The target is a PepSY domain-containing protein from Candidatus Lokiarchaeota, or possibly one domain of it: MNESLNSLFSRWNELNAQIAQDLGSFDFESIKKIRKEQKQIENSIYDEVLLKAPQDIKQILPEECGEMEMGYEMSKNKFYFVMEAPDQDEEGPMILDAITIDSSGNVELIKDFEPPE

The starting binder is a 126-residue nanobody: QVQLQESGGGLVQAGGSLRLSCAASGGTSGIVVMAWFRQAPGKAREFAAGIRWSDAITDYEDSVKGRFTISRDNAKNTMYLQMNSLKPEDTAVYYCAAFAMRRFNDNIPRPLYEYWGKGTQVTVSS

Predicted starting complex, target first:
């Protein structure tokens, strides 16, 4: 049985809070174990992005989330992954895009994304 | 990103002292903890000493307590490790590490990011 996106977001956030707590107490062994589970959740969320993205967005998506910067926007119940904008000149400033997915599976591309603070 | 540069390693006789430095540069505003890890030949990298960046609370691995002192200079974004009463078993590559989380915006939790220096060799002769 596949977990819902809402359950994945909630579990990701719970693990993130536990990592923050363990970091404050220098518990690096606990962090290592928790981050391993958290990465599996990130992969599962990204698999849903690949499955549910509109075709025009899907064409530009990396095959894996890898080490993308990512985050959970709690107020909108959306998860995001940050990627380099496609087809950039190497000499220009780096332009970042974000791919978001909400708990209903709606995938959106946000061009020229600046991560909050 | 955060860039870390270690210095201060070298050769020292048992009973001697060394002071390691780690300068942090780049996007350092999200750093929660900085730490020294060490890797002895043939062993896994292990925690030695850490400092919480906001309030300077420290922690030490048991084998270094009382001999090593971690400290910081916020103005220079620099962490230090004063190593006294050195023993041959302290011989290792010492790595500076920074652990960052963006906790100032509760609306968008982000995962932990780890940054590592290249390491500096400490060799303690018997």
């Amino acid at each position: 049985m596949n977990e819902s996106l809402n359950s994945l977001f909630s579990r990701w956030n719970e693990l993130n809070a536990q990592i923050a707590q363990d970091l404050g107490s220098f518990d690096f062994e606990s962090i290592k174990k928790i981050r391993k589970e958290q990465k599996q959740i990130e992969n599962s969320i990204y698999d849903e992005v690949l499955l549910k993205a509109p075709q025009d967005i899907k064409q530009i998506l990396p095959e894996e989330c890898g080490e993308m910067e990512m985050g959970y926007e709690m107020s909108k119940n959306k998860f995001y992954f940050v990627m380099e904008a496609p087809d950039q000149d190497e000499e220009g400033p780096m332009i970042l895009d974000a791919i978001t997915i909400d708990s209903s599976g709606n995938v959106e591309l946000i061009k020229d994304f600046e991560p909050p603070e | 990103q955060v860039q870390l540069q270690e210095s201060g390693g070298g050769l020292v006789q048992a009973g001697g002292s060394l002071r390691l430095s780690c300068a942090a540069s780049g996007g350092t505003s999200g750093i929660v903890v900085m730490a020294w890890f060490r890797q002895a030949p043939g062993k896994a990298r292990e925690f030695a000493a850490g400092i919480r960046w906001s309030d300077a609370i420290t922690d030490y691995e048991d084998s270094v307590k009382g001999r090593f002192t971690i400290s910081r200079d916020n103005a220079k974004n620099t962490m230090y490790l004063q190593m006294n009463s050195l023993k041959p078993e302290d011989t290792a590559v010492y790595y500076c590490a920074a652990f960052a989380m963006r906790r100032f915006n509760d609306n968008i939790p982000r995962p932990l990011y780890e940054y590592w220096g290249k390491g500096t060799q400490v060799t303690v002769s018997s």

The site has two main parts. On the target's helices and an adjoining loop, I19, L23, F26 and F28 form a hydrophobic patch, covered by binder residues including V33, F37, F47, F99 and M101. The binder's third antigen-binding loop, CDR3, also runs along the target's M70 to M74 stretch, pairing backbone to backbone.

Numbering is sequential along each chain, rather than by an antibody scheme. All structures and binding outcomes here are computed, and none has been measured.

## Trial 1: N107D

What happens when N107D puts a negative charge in CDR3? The mutation is predicted to stabilize the complex, and it is carried forward. Aspartate keeps the asparagine's backbone hydrogen bond with target M74 and also settles against S75, hydrogen bonding to its backbone and side chain. A carboxylate is a good acceptor, which probably outweighs having the target's negative E73 nearby.

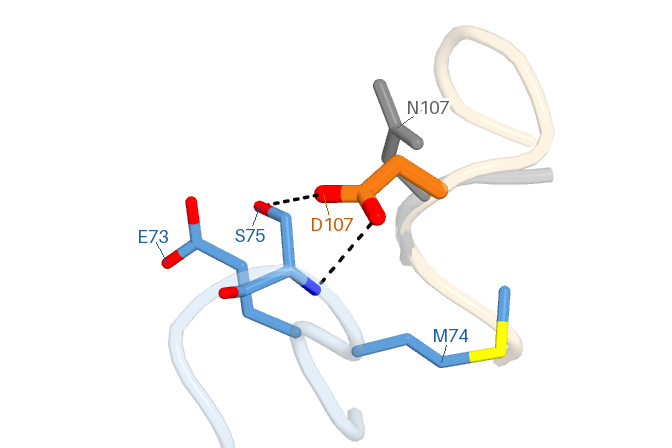
N107D beside target E73, M74 and S75, with the old side chain in gray, the new one in orange and target residues in blue. Only one of the repeated predictions is pictured each time, with dashes for its possible hydrogen bonds; the description keeps to bonds found in a majority of the models.

## Trial 2: R102H

How does the shorter side chain of R102H fare in CDR3? The prediction is about level, so arginine stays. Arginine rests against target E117, whereas histidine finds no lasting partner. That contact appears to contribute little.

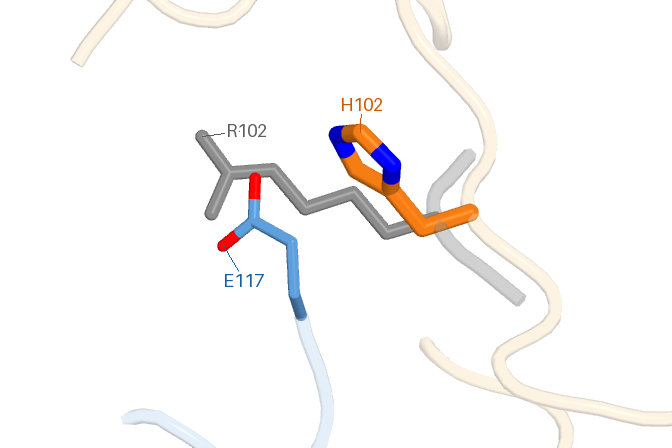
R102H, shown with target E117.

## Trial 3: I51V, F104M and I108M

What comes of combining I51V in CDR2 with F104M and I108M in CDR3? The modelled interaction hardly changes, and none is kept. Position 51 only grazes target F26 either way. M104 retains contact with target P116 and adds E117, while M108 retains E73 and Y80 and adds P116. Flexible methionines reach further, but the set gains nothing overall.

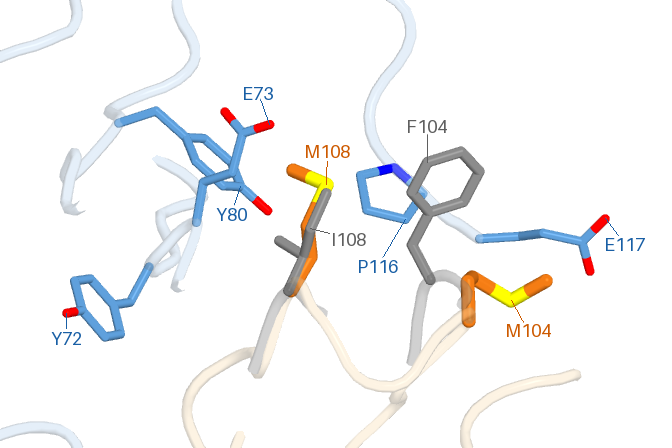
I108M and F104M among target Y72, E73, Y80, P116 and E117.

## Trial 4: I108L

Does it matter if I108L moves a single methyl branch in CDR3? It does: the design comes out behind in the prediction, and isoleucine stays. Leucine still meets target E73 but trades Y80 for P116. Next door, binder P109 loses its backbone hydrogen bond with target Y72 and its contact with M74. The shape at 108 seems to help align the neighbouring backbone with the target strand.

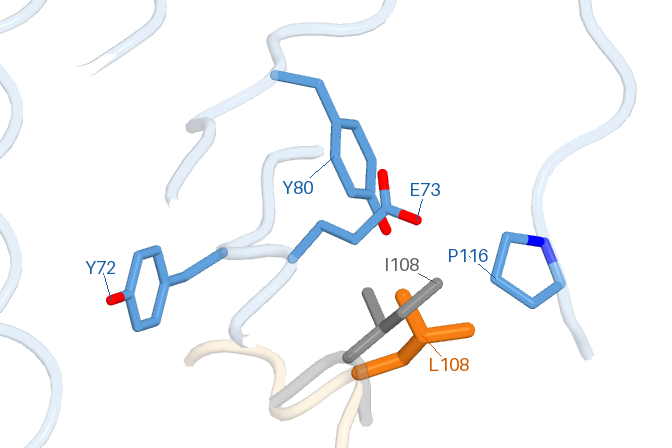
I108L with target Y72, E73, Y80 and P116.

## Trial 5: I57V, P111T and L112S

How about I57V in CDR2, together with P111T and L112S in CDR3? The modelled interaction gets weaker, and the set is dropped. Position 57 remains at the fringe of target F26. T111 keeps the proline's contact with target W12 but exchanges packing against M70 for a backbone hydrogen bond. Small, polar S112 scarcely reaches target I19, which leucine covered, and binder D107 loses its bonds to the backbone of M74 and S75. Lost hydrophobic cover is a plausible cause, though no mutation can be singled out.

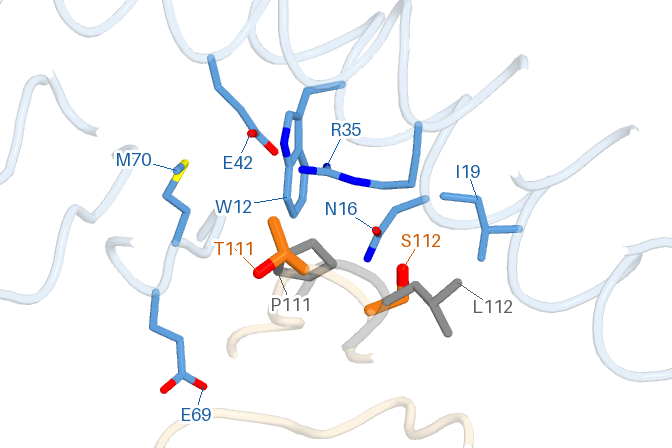
P111T and L112S with target W12, N16, I19, R35, E42, E69 and M70.

## Trial 6: P109L

What does P109L do in replacing a rigid CDR3 proline? It comes out ahead in the prediction and joins N107D in the best design so far. Leucine preserves the contacts with target W12 and M74 and the backbone hydrogen bond with Y72, and now also lies against Y72. Elsewhere, binder M101 reaches target N16, while binder Y113 slips away from E69. The larger hydrophobic side chain probably fills this aromatic corner more fully.

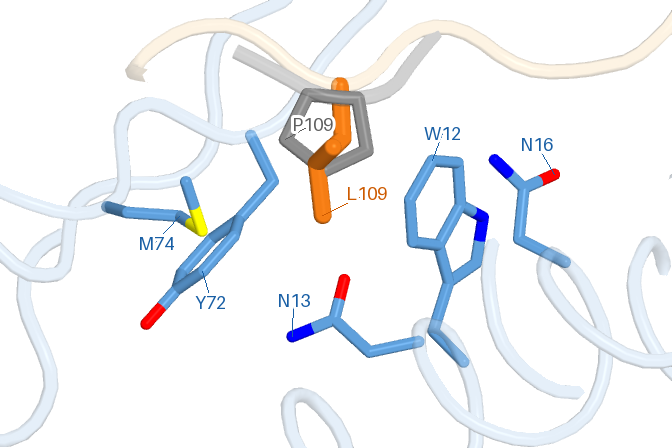
P109L among target W12, N13, N16, Y72 and M74.

## Trial 7: R110L

What follows when R110L removes a positive charge from CDR3? Predicted stability is about the same, so the mutation is not adopted here. Arginine's salt bridge with target E69 and its hydrogen bond to the P116 backbone both go. The bond to target N16 survives because it uses the binder's backbone. The lost polar contacts may be worth little once competition from water is considered.

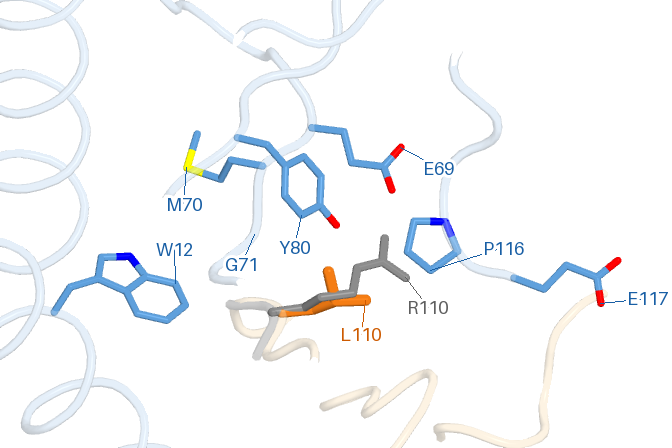
R110L with target W12, E69, M70, G71, Y80, P116 and E117.

## Trial 8: R103E, F104L and R110L

And if R110L comes with R103E and F104L, also in CDR3? Together they are predicted to stabilize the complex, and all three are carried forward. R103 had no steady partner, and E103 only brushes target M74. L104 sits against target P116 as phenylalanine did, while L110 again gives up the salt bridge and keeps its bond to N16.

These contacts do not explain the gain. Since R110L alone was neutral, one or both companions presumably matter, perhaps in combination with it.

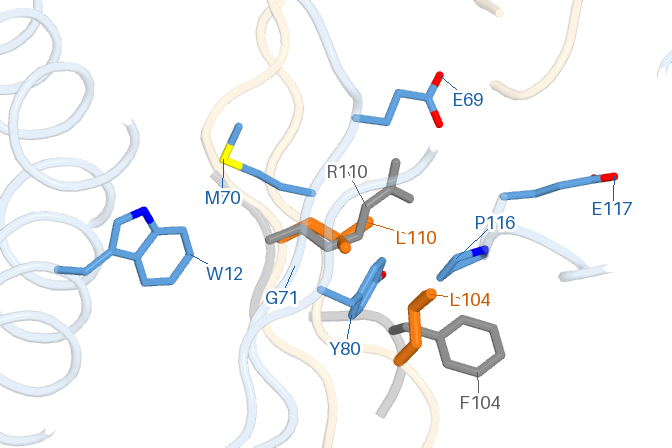
R110L and F104L with target W12, E69, M70, G71, Y80, P116 and E117.

## Trial 9: I108F

How does CDR3 respond to the aromatic ring of I108F? The mutation is predicted to destabilize the complex and is discarded. Phenylalanine keeps target E73 and Y80 and adds P116, but its binder neighbours lose out: D107 gives up a hydrogen bond to the M74 backbone, and L109 parts from W12. The bulky ring may nudge this stretch out of place.

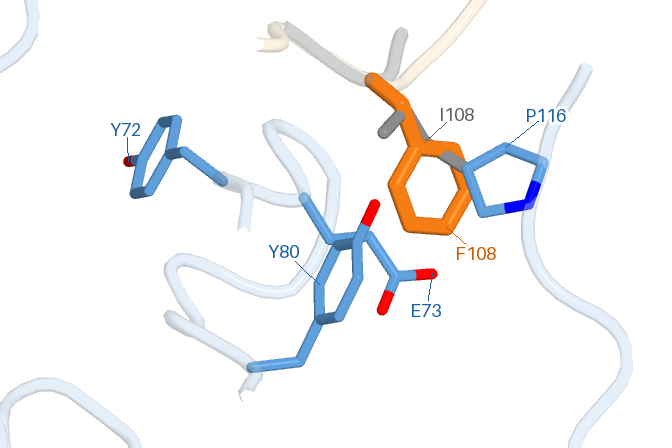
I108F beside target Y72, E73, Y80 and P116.

## Trial 10: I57M

Does the longer, more flexible side chain of I57M make a difference in CDR2? The modelled interaction is essentially unchanged, and isoleucine remains. Both residues merely skim target F26, so the added reach brings no real packing.

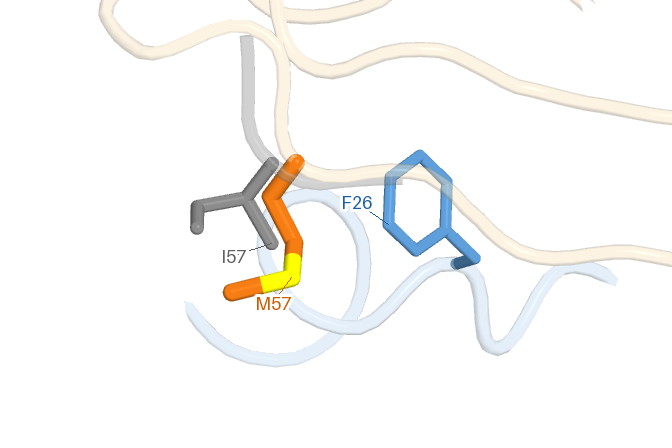
I57M near target F26.

## Trial 11: T58E, I108S and L110T

What is the effect of T58E in CDR2 with I108S and L110T in CDR3? This design falls behind in the prediction and is set aside. Position 58 stays marginal to target F26, and T110 keeps the backbone bond to target N16. Serine at 108, however, largely loses isoleucine's contact with target E73 and Y80, and binder D107 loses a bond to the M74 backbone. The shrunken side chain at 108 is the likeliest cause, although this trial does not isolate it.

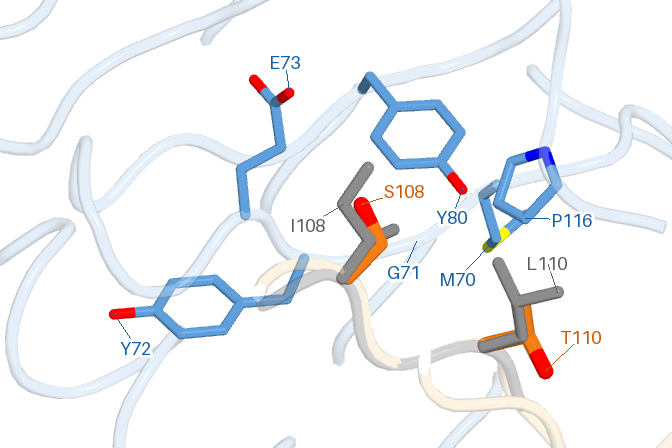
L110T and I108S with target M70, G71, Y72, E73, Y80 and P116.

## Trial 12: I57F

What if I57F places a ring in CDR2? The prediction is roughly a tie, and the mutation is not kept. Phenylalanine makes real contact with target F26, which isoleucine only skimmed, and binder F47 now meets F26 too. Aromatic rings are natural partners, yet covering more of this target loop seems to add little.

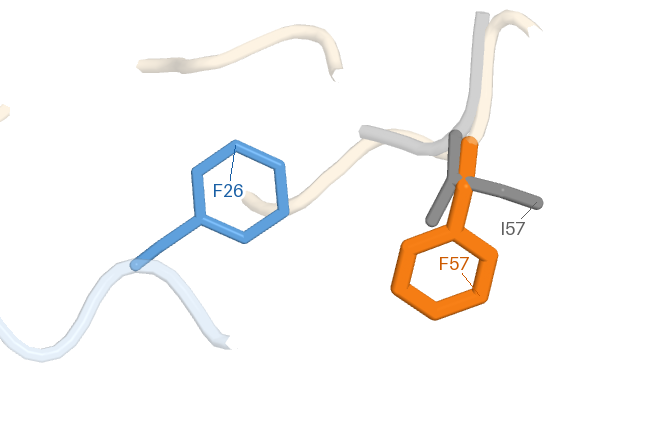
I57F beside target F26.

## Trial 13: I51L

Does shifting a branch in CDR2 with I51L change anything? Predicted binding holds about steady, so isoleucine stays. Either isomer makes only glancing contact with target F26. Binder I108 picks up target P116, with no evident benefit.

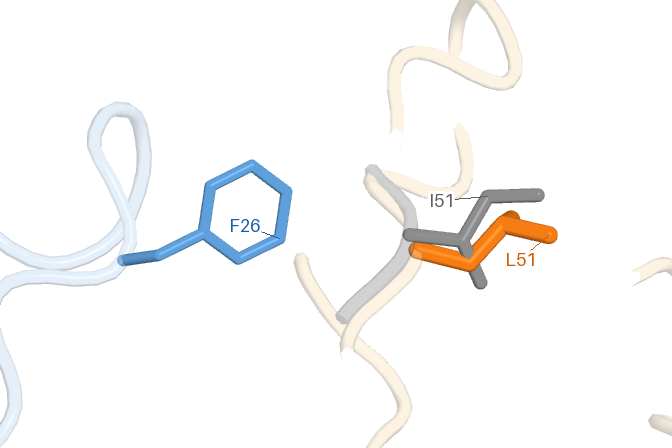
I51L, shown with target F26.

## Trial 14: M101L

How does M101L in CDR3 compare with the best design so far? It comes out about even in the prediction and is not retained. Leucine covers target I19, A20 and L23 as methionine does, but no longer reaches N16. Covering the helix's hydrophobic face appears to be the main job here, and either residue can do it.

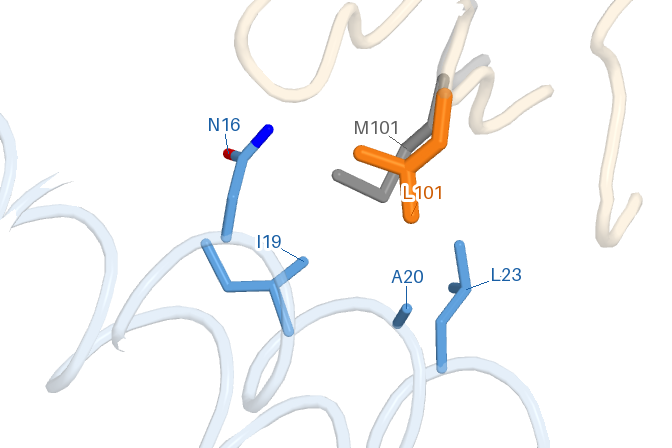
M101L against target N16, I19, A20 and L23.

## Trial 15: F99Y

What does the extra hydroxyl of F99Y do near the start of CDR3? It leaves the modelled interaction much as it was, and phenylalanine stays. Tyrosine keeps the contacts with target L23 and F28 and extends to I31. The ring that both residues share probably supplies the useful packing.

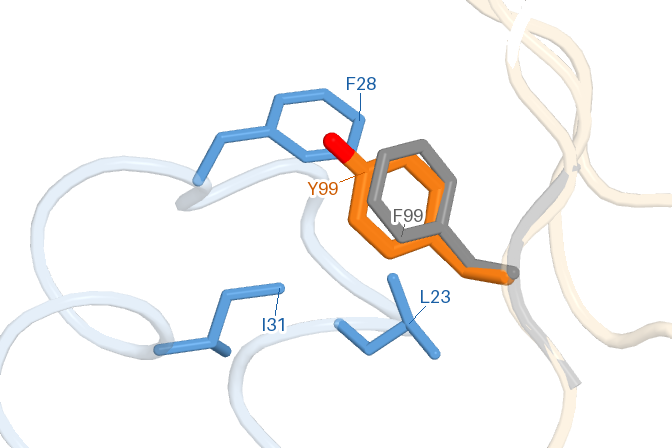
F99Y with target L23, F28 and I31.

## Trial 16: V33L, D59S and Y113L

What happens with V33L in CDR1, D59S in CDR2 and Y113L in CDR3? Predicted stability scarcely moves, and none is carried forward. L33 adds target F28 to valine's contacts with L23 and F26, and S59 meets F26 as aspartate did. L113 loses tyrosine's faint contact with target E69 and M70. Each change may be neutral, or small effects may cancel.

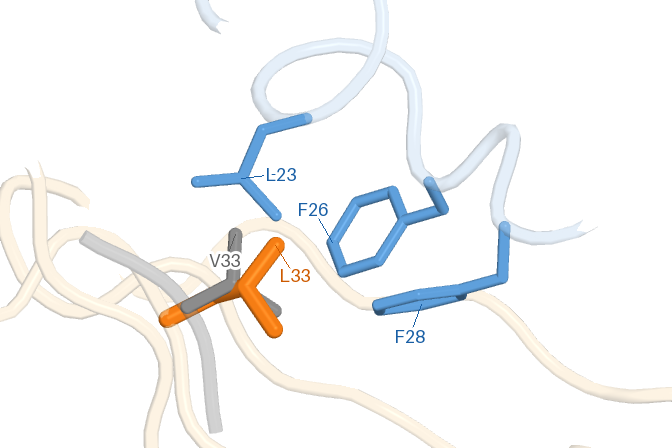
V33L among target L23, F26 and F28.

## Trial 17: I51W

How does CDR2 take the much larger side chain of I51W? The design finishes about level in the prediction, so isoleucine remains. Even tryptophan only grazes target F26, although binder F47 and R52 gain contact with that residue. Position 51 seems to lie outside the working interface.

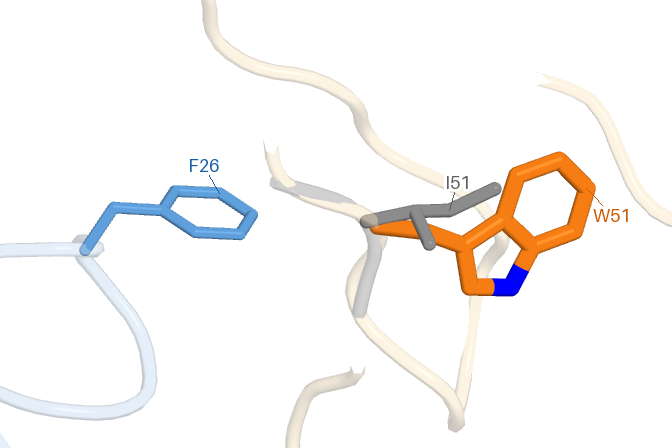
I51W near target F26.

## What this target wants

The best design overall carries R103E, F104L, N107D, P109L and R110L. It comes out far ahead of the start in the prediction, and its interface is modelled with confidence.

Its sequence is: QVQLQESGGGLVQAGGSLRLSCAASGGTSGIVVMAWFRQAPGKAREFAAGIRWSDAITDYEDSVKGRFTISRDNAKNTMYLQMNSLKPEDTAVYYCAAFAMRELNDDILLPLYEYWGKGTQVTVSS

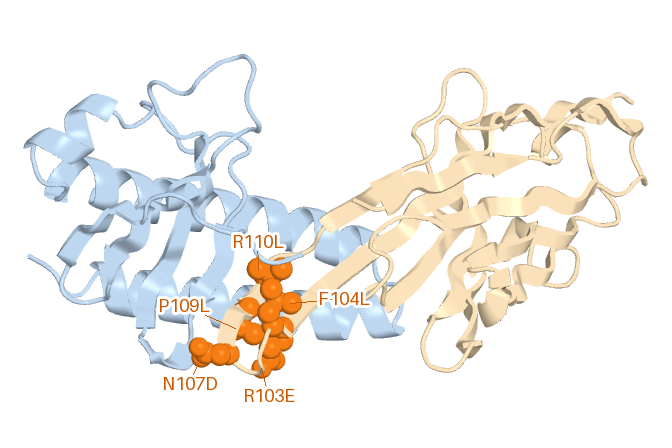
The whole final complex, with the target in pale blue, the binder in pale orange and side chains that differ from the start as orange spheres.

The predictions favor a CDR3 closely fitted to the target strand, with binder positions 107 to 109 at its heart. At 107 they favor aspartate, which hydrogen bonds with target M74 and S75. At 108 they favor isoleucine against target E73 and Y80, with methionine tolerated in one combination. At 109 they favor leucine, lying against target W12 and M74 while its backbone pairs with Y72. E103, L104 and L110 are supported only as a group, and the salt bridge to target E69 appears dispensable.

The target's hydrophobic patch stays covered by nonpolar binder side chains: an aromatic ring at 99, methionine or leucine at 101, and V32, V33, F37, F47 and L112 around them. Extra contact with target F26 brings no predicted gain, nor does any substitution tried alone at binder positions 51 and 57.

The predictions argue against leucine or phenylalanine at 108, and against the combinations that put small polar residues at 108 and 110 or at 111 and 112. Each of those designs loses hydrogen bonding to the target backbone between Y72 and S75, which suggests that this pairing is the feature to protect.